# Editing a minibinder against a Haliscomenobacter DUF2383 domain-containing protein

Target, a DUF2383 domain-containing protein from Haliscomenobacter: MSQEKAIGVLNTLIEINNDRIEGYDTASKETEEADLKTLFFHLSQASLKCKRELVYEIRKLGGTPMEETTSTTGKFYRVWMDIKAAFTGNDRKTILNSCEYGEDVAADTYNEALNNNLEYLSPDQQTLLTKQYLLIKAGHDKIKALRDALVEA

Starting binder: SYRKELKHLIKLAIKTHKELEAAEKKLREAEADEDDEDNEEKIAKLKREIKRLKKLIDQILEKQKKVAEKIKAQ

Backbone model:
């Protein structure tokens, strides 16, 4: 019935969280600025929690969770590969601009699930995705605030 | 119906968070504006609004959980 579509939606969200985890884990280790290092670690951990919750939901449906990053979703893969490249040899503003773009992609992916794929999700999954979306948006807002502080300062 | 209510609450949570984002942006702008002598009242008003919006989001999310439980009980 719609279980296969629900698994597909949840796996798409796992993929964006996998990329987010990898990107921010790398950024946390490579950046020297203490405030960014702390923020990137927290953003990576937030996506790890989201991923674990999504894995649990997929397993309840009898599906196979996409626990590792795959190269078959070239759109998300290319976005986060570009973001990871920005962490090397670039200034704070360039790094934050790249992160903000990746955060837009993540937020848009959740927004699509909540606007266009809601009917395939159980009430518990709908509630979970709303919570995860708002958590992603909170991280996006922090990145944007730090970027805006550089422009306006 | 409870399913229609759940869909409404999801939309309301997203809309309310967008209002929170706008209020937080205004607060950052007000805190950066050293030229406005009346800025303290504006900052205080924005902080109260942000606190109100955060509480409202928590209430919306809690109501989502309750509506979801009611759907499961059917």
């Amino acid at each position: 019935m719609s279980q296969e579509k629900a698994i597909g939606v949840l796996n798409t969200l796992i993929e964006i969280n996998n990329d987010r985890i990898e990107g921010y884990d790398t950024a946390s280790k490579e950046t020297e600025e203490a405030d960014l290092k702390t923020l990137f670690f927290h953003l990576s951990q937030a996506s790890l929690k989201c991923k674990r919750e999504l894995v649990y939901e997929i397993r309840k449906l009898g599906g196979t969770p996409m626990e590792e990053t795959t190269s078959t979703t070239g759109k998300f893969y290319r976005v986060w590969m570009d973001i990871k490249a920005a962490f090397t040899g670039n200034d704070r503003k360039t790094i934050l601009n790249s992160c903000e773009y990746g955060e837009d992609v993540a937020a848009d992916t959740y927004n699509e699930a909540l606007n266009n794929n809601l009917e395939y999700l159980s009430p518990d999954q709908q509630t979970l995705l709303t919570k995860q979306y708002l958590l992603i948006k909170a991280g996006h807002d922090k990145i944007k605030a730090l970027r805006d502080a550089l422009v306006e300062a | 119906s409870y399913r229609k209510e759940l869909k409404h609450l999801i939309k309301l949570a997203i809309k309310t968070h967008k209002e929170l984002e706008a209020a937080e942006k205004k607060l950052r702008e007000a805190e950066a504006d050293e030229d406005d002598e009346d800025n303290e009242e504006k900052i205080a008003k924005l902080k109260r609004e942000i606190k109100r919006l955060k509480k409202l989001i928590d209430q919306i999310l809690e109501k989502q959980k309750k509506v979801a439980e009611k759907i499961k009980a059917q």

Every structure and outcome here reflects a computed prediction of the interface, and none is a laboratory measurement.

## 1. I10L and K72D

As a result of I10L and K72D, much of the predicted affinity was lost relative to the template, the best design so far and here the starting binder. Binder Ile10 had rested against target Leu114, Leu118 and Gln126, while binder Lys72 formed a salt bridge with target Asp124. The mutant could not be placed reliably, so its contacts were unknown. Aspartate at 72 might repel Asp124, and leucine's different branching might fit poorly at 10, but the two effects could not be separated.

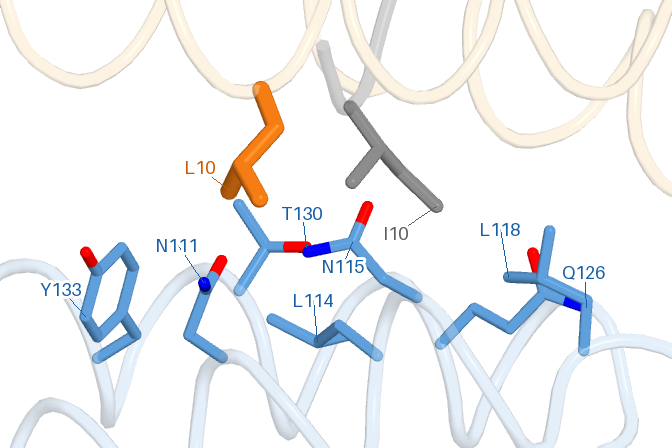
I10L beside target Leu114, Leu118 and Gln126, with the old side chain gray, the new one orange and target residues blue, as in all the close-ups. Here and below, any dashes link polar atoms that lie close in one sampled model; the discussion ignores those that don't recur across predictions.

## 2. L61F and K65R

The binder bearing L61F and K65R was predicted to engage the target far less tightly than the template. On the binder's second helix, Phe61 kept leucine's contacts with target Thr130 and Leu134 and added Lys131. Binder Arg65 formed a salt bridge with target Asp124, where lysine had only grazed Thr127.

Other contacts rearranged, however. Binder Leu6 and Ile71 left target Pro123, and binder Ile10 left target Gln126. The larger side chains may have shifted the helices, costing more than the new contacts were worth.

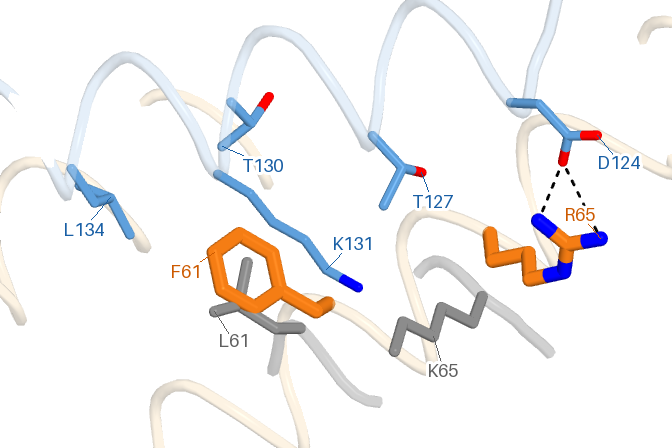
L61F and K65R with target Asp124, Thr127, Thr130, Lys131 and Leu134.

## 3. E34P

The E34P substitution was essentially neutral for predicted affinity, and the template was kept. Position 34 lay in a binder loop, where neither glutamate nor proline made lasting contact with the target. Proline restricts the backbone, but this loop apparently accommodated it.

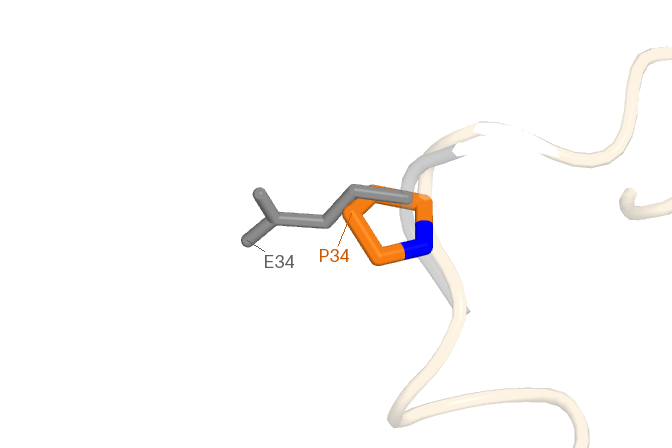
E34P, with no target residue near enough to be drawn.

## 4. I10M and E21K

Modelled with the target, the mutant carrying I10M and E21K appeared to be a much weaker binder. No dependable arrangement of the complex emerged. In the template, binder Glu21 had paired with target Lys137, although it also lay near the like-charged Asp141. Lysine would suit Asp141 but could repel Lys137. Meanwhile, flexible methionine replaced a compact, branched side chain beside target Leu114 and Leu118. Either edit could have been responsible.

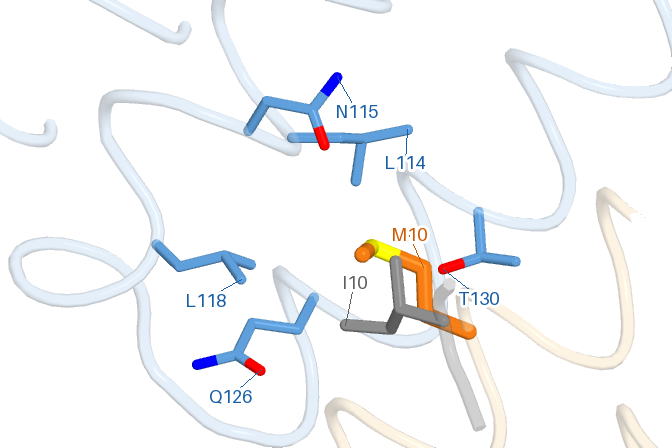
I10M with target Leu114, Asn115, Leu118, Gln126 and Thr130.

## 5. I14V and I71L

With I14V and I71L, predicted binding came out far weaker than for the template. Binder Val14 still met target Tyr133, and binder Leu71 still met target Pro123, but binder Ile10 lost touch with target Leu114. Valine is a carbon smaller than isoleucine and leucine branches differently, so the hydrophobic fit may have loosened. The contacts alone did not explain so large a drop.

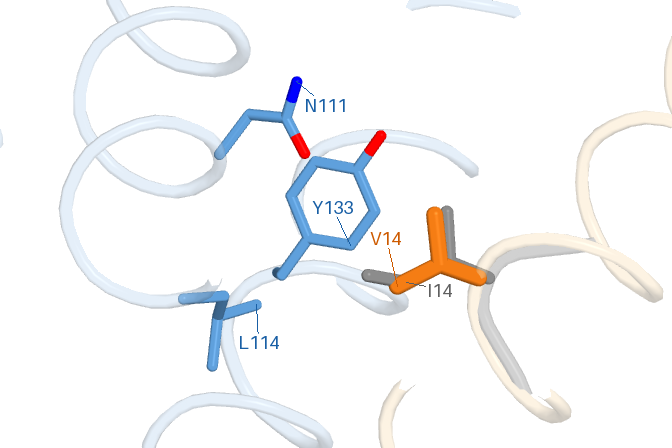
I14V with target Asn111, Leu114 and Tyr133.

## 6. E24D and I57L

What E24D and I57L did to predicted binding was essentially nothing, so neither was retained. Shortening binder Glu24 to aspartate took its negative charge out of contact with target Asp141. Binder Leu57 settled against target Leu134, which isoleucine had only brushed. Both changes looked helpful, but binder Glu21 stopped nestling against Asp141, and small gains and losses may have cancelled.

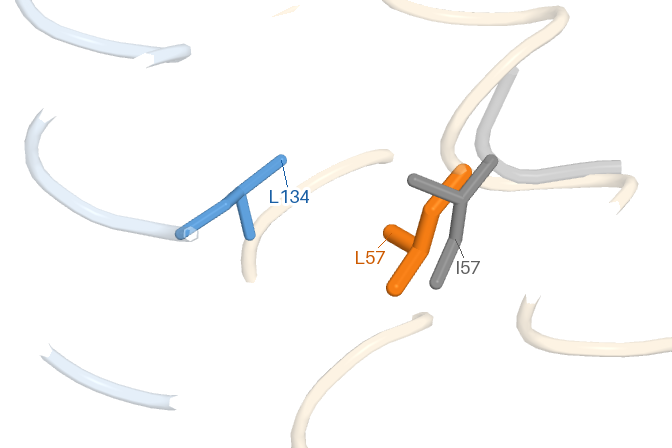
I57L beside target Leu134.

## 7. K7N

As a result of K7N, predicted affinity fell. Lys7, on the binder's first helix, had lain against target Leu118, whereas asparagine made only glancing contact with Leu118 and Gln126. Lysine's charge sits at the end of a long hydrocarbon chain that can cover a nonpolar neighbour. Short, polar asparagine probably could not supply that cover.

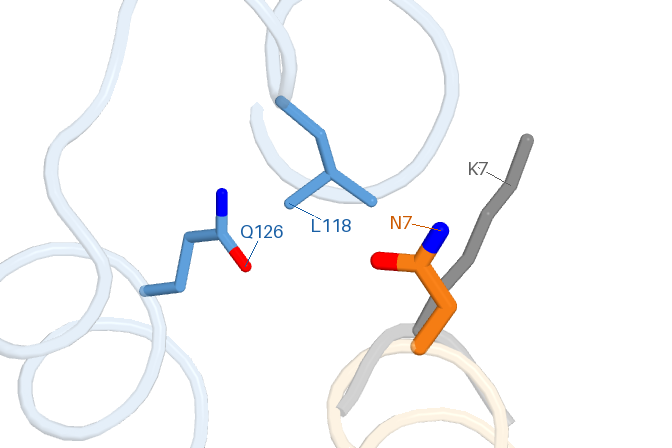
K7N with target Leu118 and Gln126.

## 8. L6F and E21Y

The binder bearing L6F and E21Y was expected to hold the target far less tightly than the template, and its position in the complex was uncertain. Binder Leu6 had fitted against target Pro123 and Gln126, where a phenyl ring might be too bulky. Tyrosine at binder position 21 removed the charge that had paired with target Lys137. Both were plausible costs, and neither was tested alone.

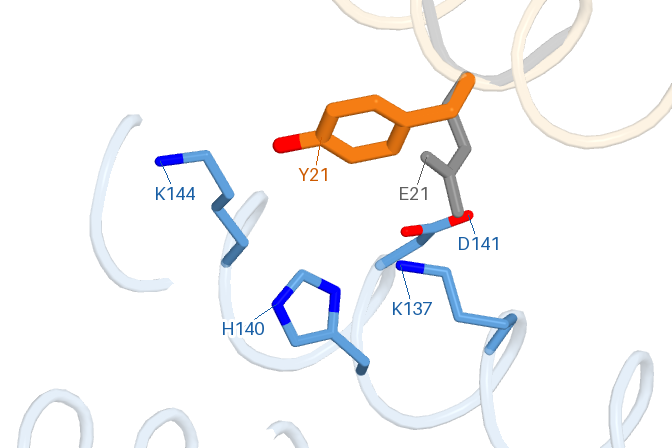
E21Y with target Lys137, His140, Asp141 and Lys144.

## 9. L61M and A68Y

The L61M and A68Y substitutions sharply reduced predicted affinity, leaving no trustworthy model of the complex. Binder Leu61 had covered target Thr130 and Leu134, and binder Ala68 had sat against target Pro123. A contact made by alanine implies a close approach, so tyrosine may have had no room there. Methionine's extra flexibility at 61 could also have contributed.

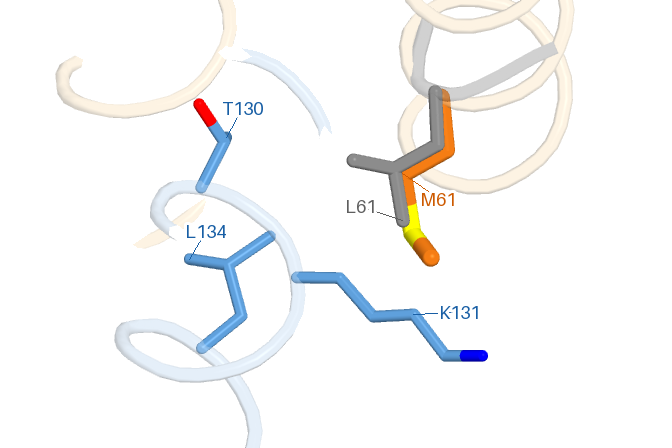
L61M laid onto the earlier design's pose, with target Thr130, Lys131 and Leu134.

## 10. R3Y and A13L

In the model, the mutant with R3Y and A13L seemed a far weaker binder. Binder Arg3 had only skimmed target Pro123, and binder Ala13 had only skimmed target Thr130 and Leu134. Such light contact did not necessarily mean spare room, and leucine at 13 might have wedged the surfaces apart. With no reliable placement for this mutant, that remained a guess, and Tyr3 could not be cleared.

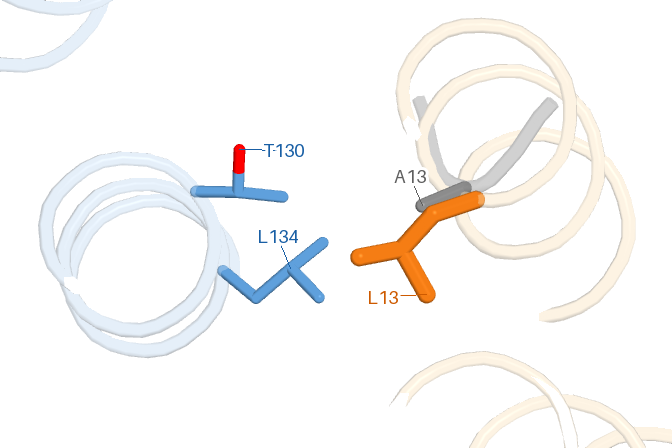
A13L with target Thr130 and Leu134.

## 11. K65H and A68N

With K65H and A68N, computed binding came out much weaker, and the model could not settle on a bound arrangement. Binder Lys65 had made only marginal contact with target Thr127, so histidine had little to disrupt directly. Asparagine put a larger, polar group where binder Ala68 had met target Pro123. Together with mutant 9, this suggested that position 68 needed to stay small, though both mutants carried another edit.

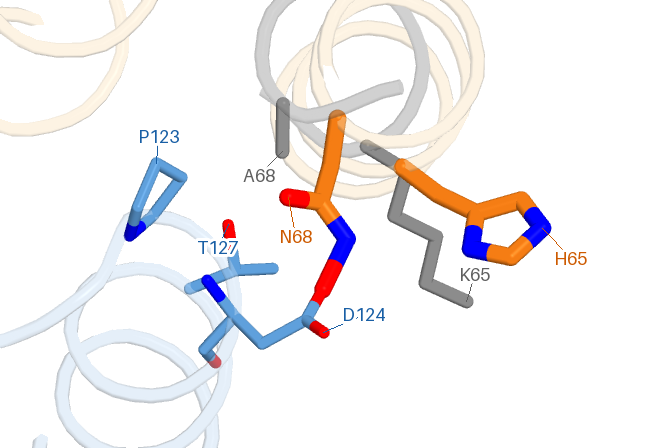
A68N and K65H with target Pro123, Asp124 and Thr127.

## 12. E24T

The effect of E24T on predicted binding was negligible, and the template stayed. Threonine removed the like-charge encounter between binder Glu24 and target Asp141 but made no steady contact of its own. Farther away, binder Ile10 slipped off target Leu114. As in mutant 6, simply withdrawing the charge from Asp141 did not appear to be enough.

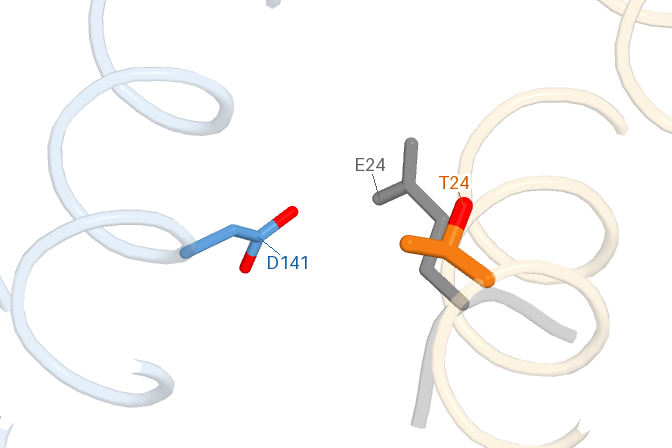
E24T beside target Asp141.

## 13. R28K and E29F

As a result of R28K and E29F, predicted affinity was reduced. Binder Arg28 had lain against target Ala145 and formed a salt bridge with Asp148. Lysine kept the bridge and leaned on Asp148 but no longer covered Ala145. Binder position 29 had no persistent target contact before or after. Arginine's broad, flat tip may have suited this site better, although an indirect effect of the phenylalanine was possible.

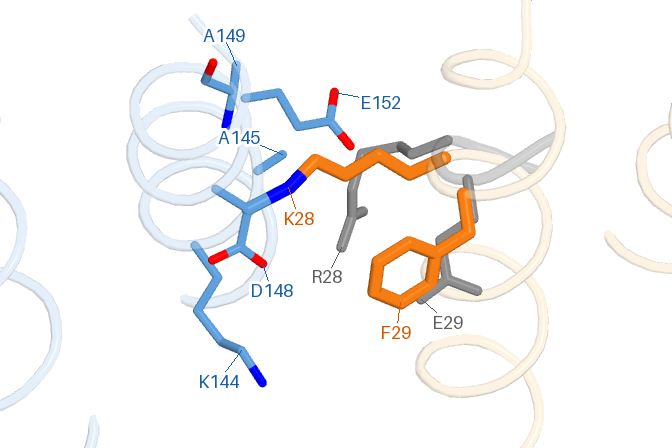
R28K and E29F with target Lys144, Ala145, Asp148, Ala149 and Glu152.

## 14. Q64M

The binder bearing Q64M was predicted to engage the target more tightly, and it became the new template. Gln64, on the binder's second helix, had touched target Thr127 and Thr130 and hydrogen-bonded to Thr130. Methionine kept both neighbours and gave up the hydrogen bond.

Threonine offers a methyl group as well as a hydroxyl, so a flexible nonpolar side chain can fit well against it. Burying methionine also avoids the cost of stripping water from an amide, which probably outweighed the lost bond.

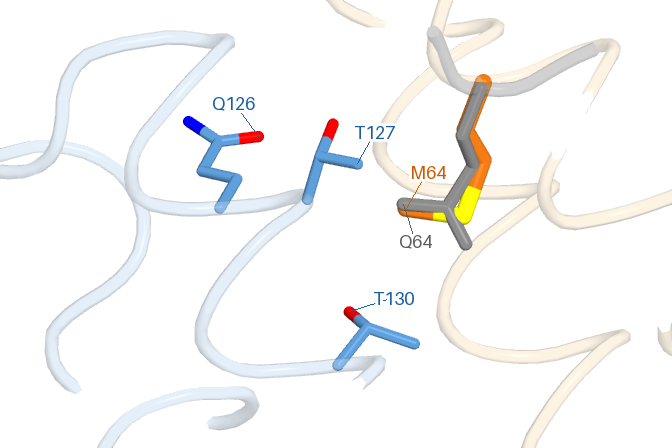
Q64M with target Gln126, Thr127 and Thr130.

## 15. E24N and K65E

The E24N and K65E substitutions enhanced predicted affinity further, and both joined Met64 in the template. Binder Asn24 hydrogen-bonded to target Asp141, turning a like-charge encounter into a favorable one, which neither aspartate nor threonine had done. Binder Glu65 lay against target Lys131 and formed a salt bridge with it, replacing lysine's faint contact with Thr127.

Each edit gave a charged target residue a complementary partner, a likely reason for the gain. Their separate shares were unknown.

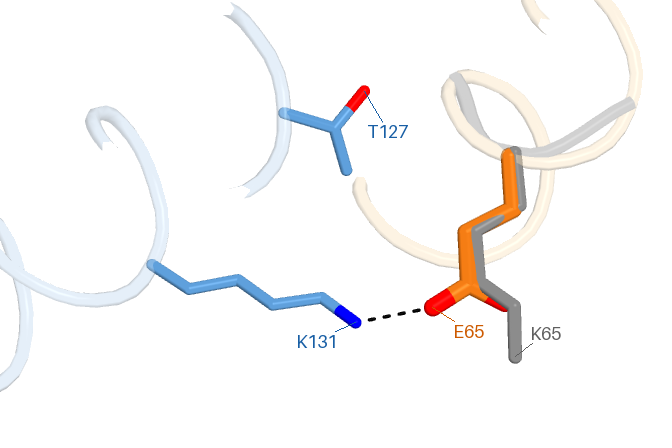
K65E with target Thr127 and Lys131.

## 16. I10W and E21D

Modelled in complex, the mutant with I10W and E21D looked like a far weaker binder than the updated template. There, binder Ile10 had contacted only target Leu118. Tryptophan instead spread across target Asn111, Leu114, Thr130 and Tyr133 and hydrogen-bonded to Asn115. Binder Asp21 traded the salt bridge with target Lys137 for one with Lys144 and came close to the like-charged Asp141.

Binder Asn24 and Arg28 both lost their bonds to target Asp141, while binder His17 gained one. The bulky ring, the shorter acid or both may have pulled the first helix out of its preferred alignment.

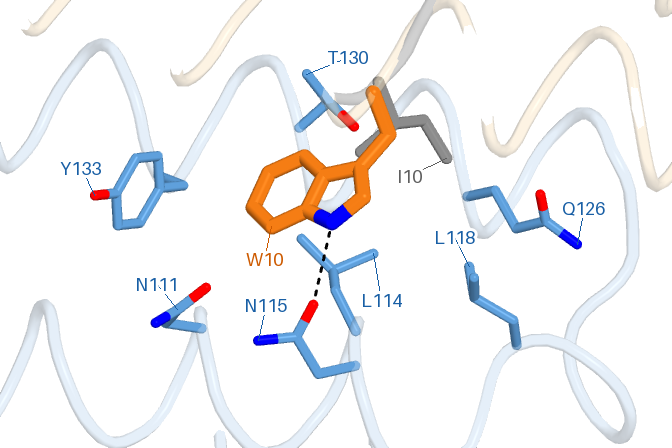
I10W with target Asn111, Leu114, Asn115, Leu118, Gln126, Thr130 and Tyr133.

## 17. R28Y

With R28Y, predicted binding came out weaker than for the template. By this stage, binder Arg28 bridged to target Asp141 as well as Asp148 while covering Ala145. Tyrosine held none of these contacts. Binder Asn24 also lost its hydrogen bond to Asp141, and binder Glu21 again sat close to that acid. Arginine therefore seemed to support the surrounding polar network as well as supplying a positive charge.

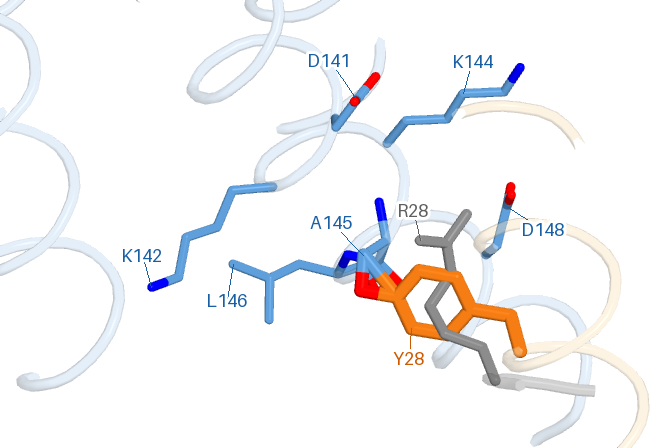
R28Y with target Asp141, Lys142, Lys144, Ala145, Leu146 and Asp148.

## 18. H17F

What H17F did to predicted binding amounted to little, and it was not carried forward. Binder Phe17 kept histidine's contacts with target Leu134 and Lys137 and also reached Ala138. However, binder Glu21 came near the like-charged target Asp141, perhaps offsetting the added nonpolar contact. Either ring appeared acceptable here.

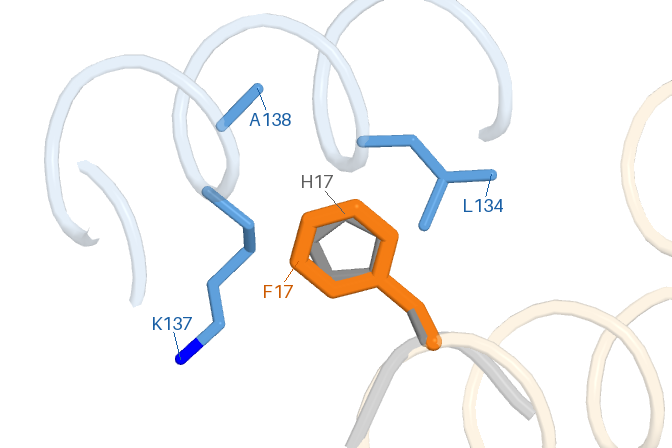
H17F with target Leu134, Lys137 and Ala138.

## The best design

Mutant 15, carrying E24N, Q64M and K65E, was the best overall. It was predicted to bind far better than the starting design, with a confidently modelled interface.

Final binder: SYRKELKHLIKLAIKTHKELEAANKKLREAEADEDDEDNEEKIAKLKREIKRLKKLIDQILEKMEKVAEKIKAQ

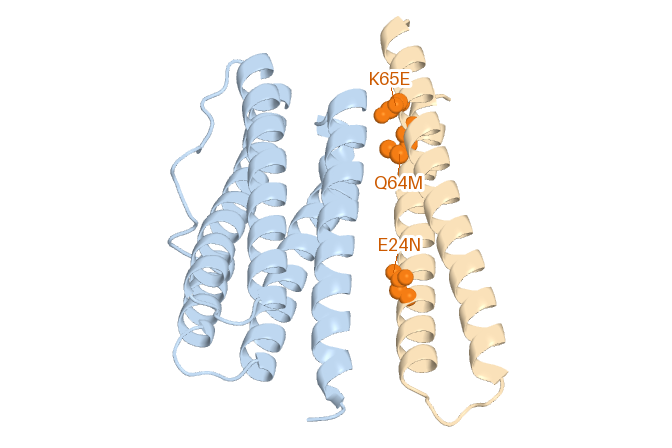
The whole final complex, with the target pale blue, the binder pale orange and side chains that differ from the start shown as orange spheres.

## What the predictions favored

At one end of the interface, the predictions favored a close nonpolar fit. Binder Leu6, Ala68 and Ile71 gathered around target Pro123, binder Ile10 and the long chain of Lys7 covered target Leu118, and binder Ile14 met target Tyr133. In the middle, methionine at binder position 64 suited target Thr127 and Thr130, with binder Leu61 and a ring at 17 against target Leu134.

The charged sites favored complementary partners: binder Glu21 for target Lys137, binder Glu65 for target Lys131, and binder Lys72 for target Asp124. Target Asp141 and Asp148 were best served by binder Arg28, with a neutral hydrogen-bond donor, Asn24, beside Asp141.

The edits to avoid were shortening binder Lys7, replacing Arg28 or Glu21, enlarging Leu6, Ala13 or Ala68, and reshaping Ile10, Ile14, Leu61 or Ile71. Only the cases of Lys7 and Arg28 rested on single edits, so the others were less certain. Overall, the predictions favored matching chemistry within the existing fit, and extra contacts did not help when established ones were displaced.